The target was bacterial V-type ATP synthase subunit F.

Target sequence: MATTYRIAAVGDWESVMGFRAIGLDTYPVASVEEAKDKIRELAKTDCAVIYLTETLAKDMEELLDRYKDELRPAIILIPGREGSLGIGKENLQRAIERAVGADIL

Starting nanobody, numbered sequentially along the chain: QVQLQESGGGLVQAGGSLRLSCAASGNIISFIRSGWYRQAPGKERELVASISGSGSTKYADSVKGRFTISRDNAKNTVYLQMNSLKPEDTAVYYCAALFLIDDPDDGGRLRIKLYWGQGTQVTVSS

The predicted pose of the binder on its target:
């Protein structure tokens, strides 16, 4: 069992820049296929939460369905350019509790 | 830098009560979930009770109705009130906590970290 977990943001450059500023690991991608590859890669790591932009998510519903019942990673959809502006400490805590808290403890 | 300190274990007769405490110290951005596990000799570690930052609780079937988990936000402390104790409750009880931190060992990046206490022995005699 990992003792430290990471929180990632995956999306186009403009959408993920704000998440870097608040301390998340950010992964700008240029295409849906690059996004899918990054998600699969992160799923093999100690990544607990992936924030994914809705514009990318709409073109990968099959992949997201695969992870919806997995303990990790929890994939949280964020609205396009508004996503990083809406992330506060309270919002992040609530997302983490939904994604991993009950399953780890 | 974050540490968990357990207290409250000991020897008690069947039917008695104990209150375990788990105090967290250090820089914690958010409390995500904390709880108690126990491990009796020859058995696997099992969840006893947990409580989330929002107050949601979870209990093992074997302790439901007898044990109560609670949290004091001002002191960053979680309590397990154990009533109507039985010999089968005898175990080492471990506090575990899942916190959001800005990890100084990782450039201040946000990390979700799981911490464990050292364990405290609870012995219930017949």
């Amino acid at each position: 069992m990992a003792t430290t977990y990471r929180i990632a943001a995956v999306g186009d450059w403009e959408s993920v820049m704000g998440f870097r500023a608040i301390g998340l690991d950010t992964y700008p991608v240029a295409s849906v296929e690059e996004a899918k590859d990054k998600i699969r890669e992160l799923a093999k790591t100690d990544c607990a939460v992936i924030y994914l932009t809705e514009t990318l998510a709409k073109d990968m519903e099959e992949l997201l369905d695969r992870y919806k019942d997995e303990l990790r990673p929890a994939i949280i959809l964020i609205p396009g350019r508004e996503g990083s502006l809406g992330i506060g400490k309270e919002n992040l805590q609530r997302a983490i509790e939904r994604a991993v808290g009950a399953d780890i403890l | 830098q974050v540490q968990l300190q357990e207290s409250g274990g000991g020897l008690v007769q069947a039917g008695g009560s104990l209150r375990l405490s788990c105090a967290a110290s250090g820089n914690i951005i958010s409390f995500i979930r904390s709880g108690w596990y126990r491990q009796a000799p020859g058995k696997e570690r099992e969840l006893v009770a947990s409580i989330s930052g929002s107050g949601s609780t979870k209990y093992a079937d074997s302790v439901k109705g007898r044990f109560t988990i609670s949290r004091d936000n001002a002191k960053n402390t979680v309590y397990l009130q154990m009533n109507s104790l039985k010999p089968e409750d005898t175990a080492v009880y471990y506090c575990a906590a899942l916190f959001l931190i800005d990890d100084p060992d990782d450039g201040g990046r946000l990390r979700i970290k799981l911490y464990w206490g050292q364990g405290t022995q609870v012995t219930v005699s017949s």

All structures and effects on binding described here were computed predictions, plausible but not measured.

## Step 1: All three CDRs

The S30N, S52T, D106E and R109K variant showed improved predicted binding and became the working design. In CDR2, S52 had only grazed target E97, whereas T52, with its extra methyl group, both packed against it and hydrogen-bonded to it. In CDR3, K109 kept the salt bridge to target D25 but lost a hydrogen bond to the target's L24 backbone. N30 lay against target Q93 as serine had, and position 106 remained without a stable contact. T52 may have helped, but no replacement was tested alone.

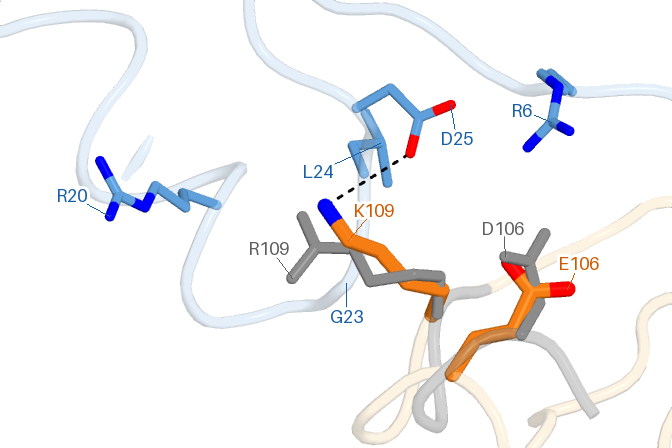
R109K and D106E near target R6, L24 and D25, with old side chains gray, new ones orange and target residues blue. Dashes in these pictures mark polar contacts in a single prediction; the discussion ignores those that don't recur across predictions.

## Step 2: CDR1 and a charge reversal

For the binder carrying I29E, F31N and D102R, predicted association was favored over the working design. The N31 backbone hydrogen-bonded to target Q93, where F31 had made no lasting contact, and E29 just reached target K89. R102 exchanged a salt bridge with target K89 for a hydrogen bond to the target's I22 backbone. Polar residues may have suited CDR1 better than unengaged hydrophobic ones. All three replacements were carried forward.

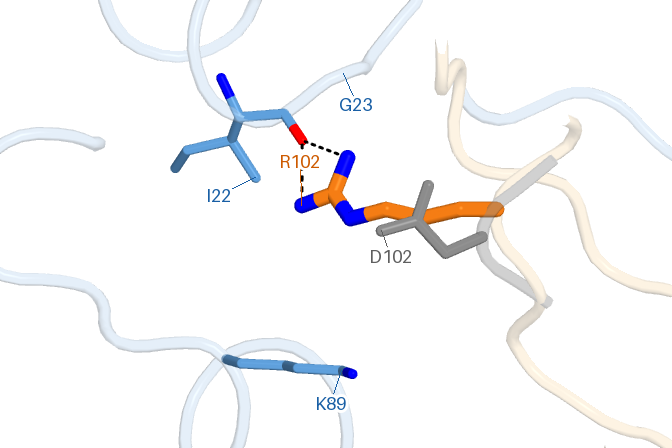
D102R with target I22, G23 and K89.

## Step 3: CDR2 and two leucines

The G53F, S54N, L98V and L114Q replacements greatly decreased predicted affinity and were discarded. Binder positions 53 and 54 both lost their hydrogen bonds to target E97. V98 touched target V100 in place of I104 and L105, while Q114 kept its backbone pairing with target T3 but left L105. Both the polar and the hydrophobic losses could have contributed.

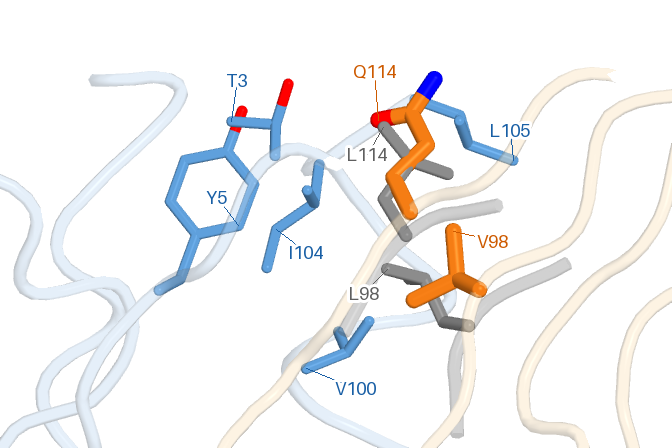
L114Q and L98V with target T3, V100, I104 and L105.

## Step 4: Positions 32, 33, 54 and 114

With the working design as the baseline, I32T, R33G, S54L and L114T lowered predicted affinity and were not kept. R33 had bonded to the target's V100 backbone and rested on its A102 and L105; glycine, lacking a side chain, did neither. L54 gave up the hydrogen bonds to target E97, and T114 lost target L105. T32 still touched target I96 but no longer E97.

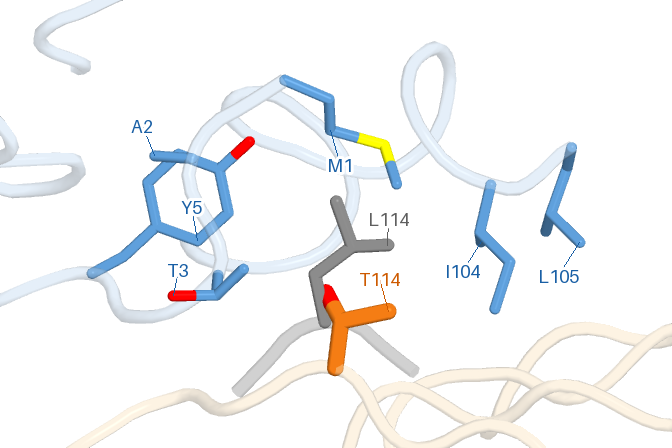
L114T with target T3, Y5 and L105.

## Step 5: Positions 30, 34 and 114

The N30T, S34A and L114I variant showed reduced binding in the prediction and was set aside. T30 retained target Q93, and A34 lost only a glancing contact with target L105. I114 kept leucine's contacts and added packing on target Y5, while binder I112 lost its own packing there. The two isoleucines may have competed for that ring, though the contacts gave no clear explanation.

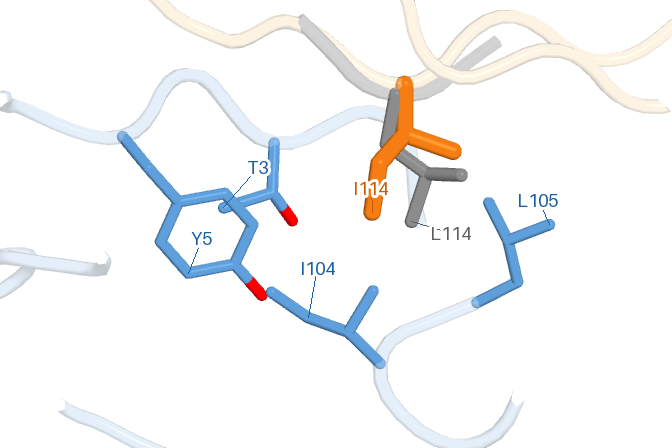
L114I with target Y5, I104 and L105.

## Step 6: Tryptophan in CDR3

For the binder carrying N30D, G53S, K109R and L110W, modelled association was disfavored, so the working design stood. W110 spread over target G23, L24, K89 and L92, D30 formed a salt bridge with target K89, and S53 bonded to target R94 and E97. However, R109 lost the salt bridge to target D25 and approached the like-charged target R20. Arginine had reached D25 in the starting nanobody, so its new surroundings probably redirected it.

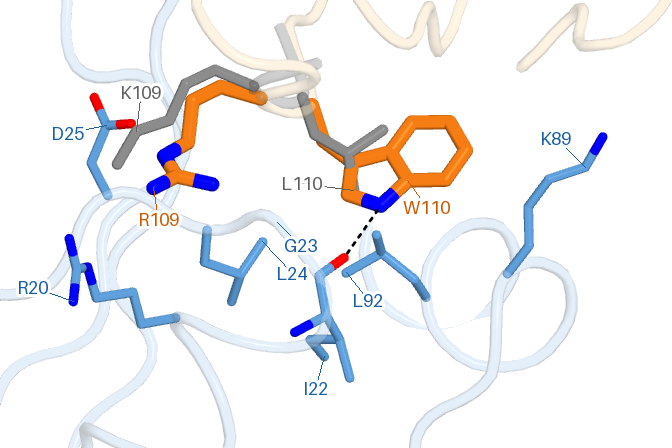
L110W and K109R with target R20, G23, D25, K89 and L92.

## Step 7: Positions 35, 110, 111 and 115

Together, G35K, L110Q, R111V and Y115S sharply decreased computed affinity and were dropped. V111 still touched target T4 but could not replace arginine's salt bridge to target D25, and S115 lost target A2. K35 bonded to the backbone of target A102 and L105, while binder Y37 lost both partners, suggesting that lysine displaced an existing interaction. Q110 preserved the backbone pairing with target G23.

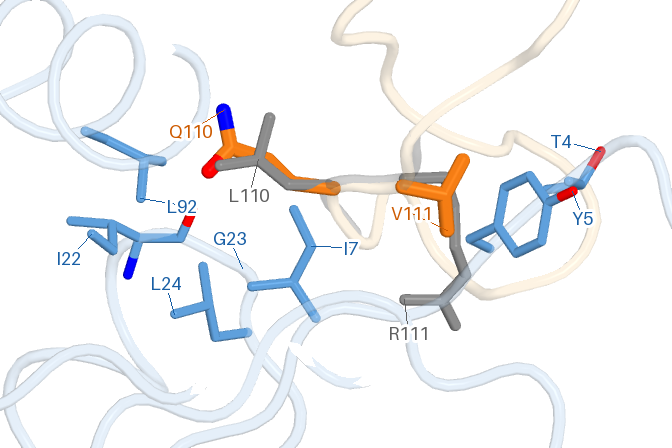
R111V and L110Q with target T4, Y5 and G23.

## Step 8: Positions 34, 97 and 106

Against the working design, S34F, A97E and E106I lowered predicted affinity by a wide margin and were rejected. Binder S34 and A97 had only brushed target L105, and none of the new residues held a target contact. The interface changes explained little; added bulk or charge may have disturbed the nanobody's own packing.

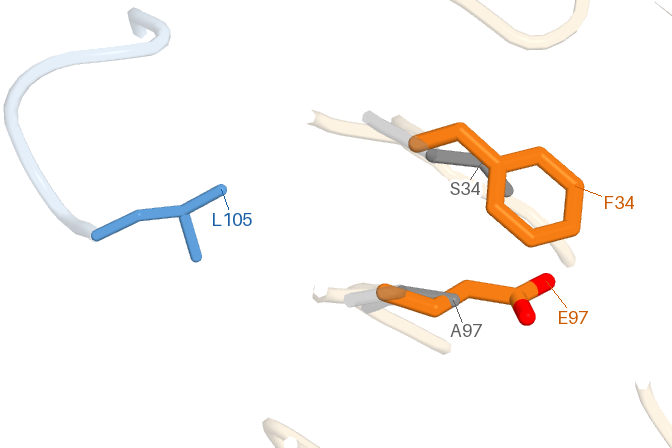
A97E and S34F with target L105.

## Step 9: Positions 29, 102, 110 and 112

The E29D, R102G, L110K and I112V variant showed weaker predicted binding and was not retained. V112, one carbon smaller than isoleucine, still lay against target Y5 and I7 but no longer reached I96. G102 lost the bond to the target's I22 backbone. New contacts from D29 to target Q93 and from K110 to target G23 and L24 apparently did not compensate.

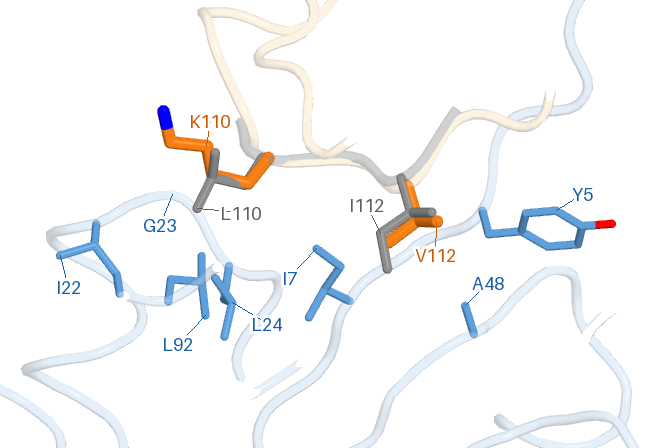
I112V and L110K with target Y5, I7, G23 and L24.

## Step 10: Two aspartates and a tyrosine

With L98D, R102D and L114Y, predicted association was strongly disfavored, leaving the working design unchanged. D98 lost the hydrophobic target residues I104 and L105, which are poor partners for a carboxylate. Y114 packed against target Y5 instead of L105. D102 regained the salt bridge to target K89 at the expense of the bond to I22, and this did not rescue the variant.

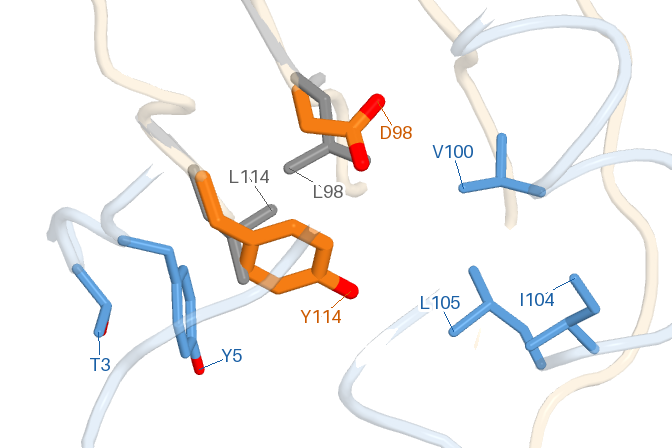
L114Y and L98D with target Y5, I104 and L105.

## Step 11: Two isoleucines and a glycine

The I32T, G53L and I112V replacements greatly decreased expected affinity and were discarded. T32 touched target Q93 instead of I96 and E97, and L53 lost glycine's backbone bond to target E97. V112 kept target I96 this time but lost its packing on Y5, suggesting that valine was too small to span both.

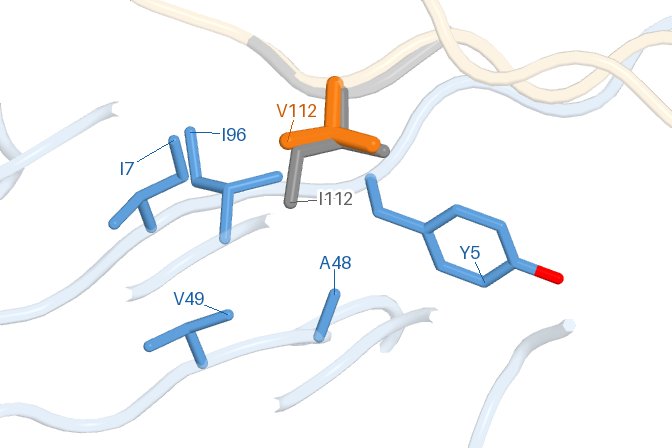
I112V with target Y5, I7 and I96.

## Step 12: Positions 32, 33, 108 and 110

Relative to the working design, I32F, R33E, G108F and L110I lowered modelled affinity steeply and were not adopted. F32 shifted from target I96 toward V100. E33, lacking arginine's hydrogen-bond donors, lost the bond to the target's V100 backbone, and binder N30 and N31 both let go of target Q93. F108 only skimmed target G23, as glycine had, while I110 added packing on target G23 and L24.

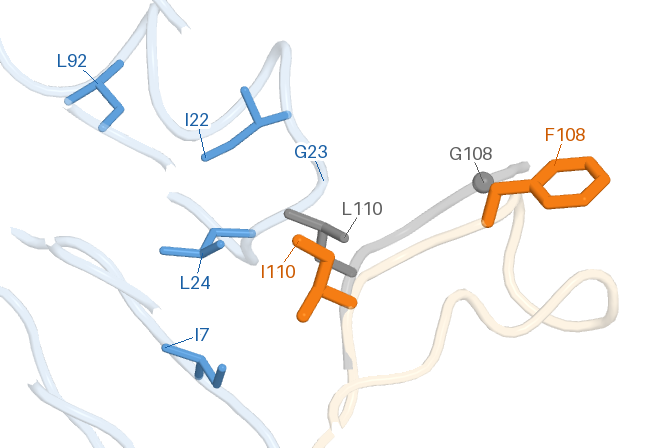
L110I and G108F with target I22, G23 and L24.

## Step 13: Positions 31, 110 and 111

The N31R, L110H and R111D variant showed much poorer predicted binding and was dropped. R111 had sat near the like-charged target R6 while pairing with target D25. D111 formed a salt bridge with R6 instead, and binder R102 and K109 lost their bonds to the target backbone. R31 and H110 kept the existing backbone bonds. Pairing with target D25 may have mattered more than relieving the repulsion.

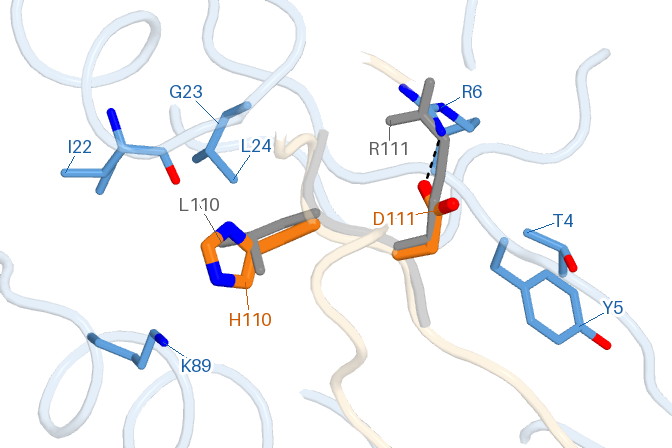
R111D and L110H with target T4, R6, I22 and G23.

## Step 14: CDR1 and CDR2

For the binder carrying N30S, N31P and S54R, computed association was disfavored, and the working design was retained. S30 still touched target Q93, but P31 lost the backbone bond to it, plausibly because proline constrains the chain and has no amide hydrogen. R54 kept the backbone bond to target E97, lost serine's side-chain bond, and brought positive charge close to target R94.

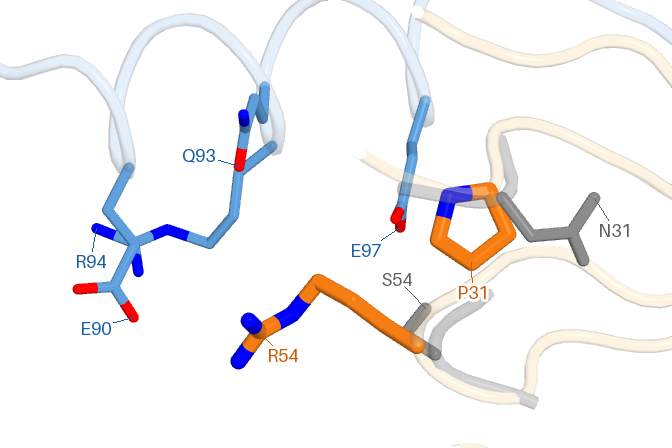
S54R and N31P with target Q93, R94 and E97.

## Step 15: Along CDR3

Combined, L100E, E106A, I112V and K113D greatly decreased predicted affinity and were rejected. The binder could not be placed reliably on the target, so its new contacts were unknown. L100 had rested on target Q93 and I96, I112 on target Y5, I7 and I96, and K113 on target T4. Introducing acids around this largely uncharged patch was a possible cause.

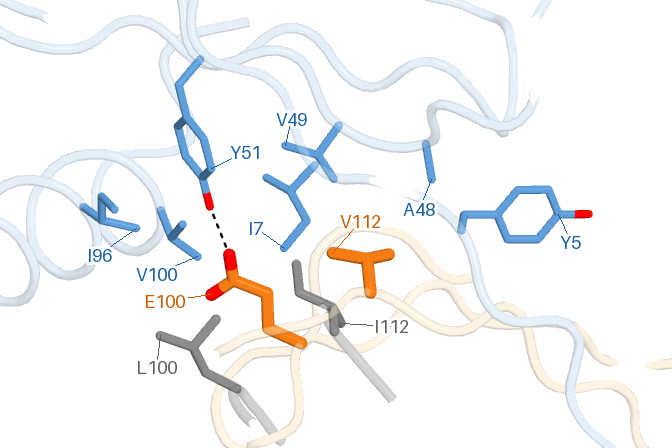
I112V and L100E with target Y5, I7, I96 and V100.

## Step 16: Positions 29, 33, 110 and 112

With the working design as the baseline, E29D, R33P, L110F and I112L sharply lowered predicted affinity and were not kept. P33 lost arginine's contacts with target V100, A102 and L105, and its neighbors N31 and I32 lost their hold on the target helix, as if CDR1 had been reshaped. L112 no longer packed against target Y5. F110 made broad new contacts, including target L24 and L92, while D29 stayed peripheral.

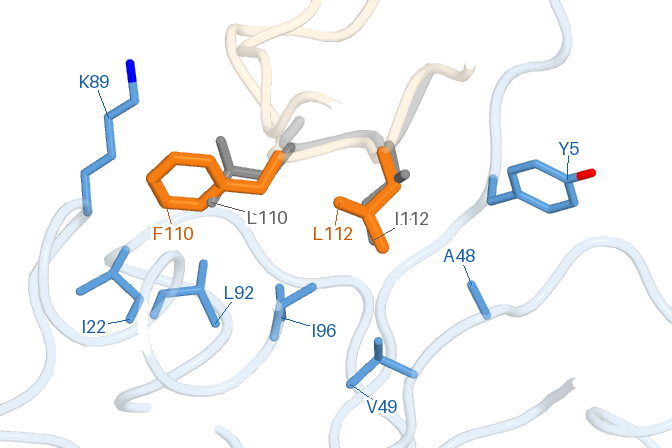
I112L and L110F with target Y5, I22, L92 and I96.

## What the predictions favored

The best design was the one reached in step 2, carrying I29E, S30N, F31N, S52T, D102R, D106E and R109K. It was predicted to bind far better than the starting nanobody, with a confidently modelled interface.

Final sequence: QVQLQESGGGLVQAGGSLRLSCAASGNIENNIRSGWYRQAPGKERELVASITGSGSTKYADSVKGRFTISRDNAKNTVYLQMNSLKPEDTAVYYCAALFLIRDPDEGGKLRIKLYWGQGTQVTVSS

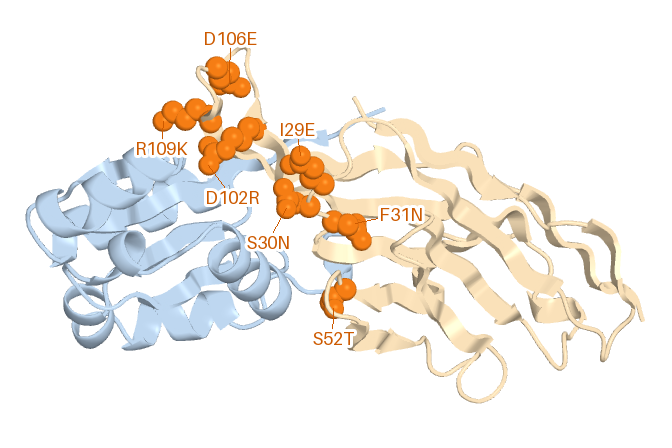
The final complex, with the target pale blue, the binder pale orange and side chains that differ from the start as orange spheres.

Because replacements always came in groups, preferences at single positions remained inferences. The predictions favored a CDR3 whose backbone at 110, 112 and 114 paired with target G23, Y5 and T3. Isoleucine at 112 spanned target Y5, I7 and I96, and positive side chains at 109 and 111 met target D25. Leucines at 98 and 114, with R33 and framework Y37, gathered around the target's terminal L105. Along the target helix from Q93 to E97, the favored binder residues were aliphatic I32 and L100, polar N30 and N31, and compact T52, G53 and S54.

The predictions disfavored variants that put acids at binder positions 33, 98, 100 or 111, enlarged 53 or 54, introduced proline into CDR1, or reshaped I32, I112 or L114. Extra packing from position 110 never offset the accompanying changes, so the favored binder was one that kept its hydrophobic fit, its backbone hydrogen bonds and its salt bridges to target D25 together.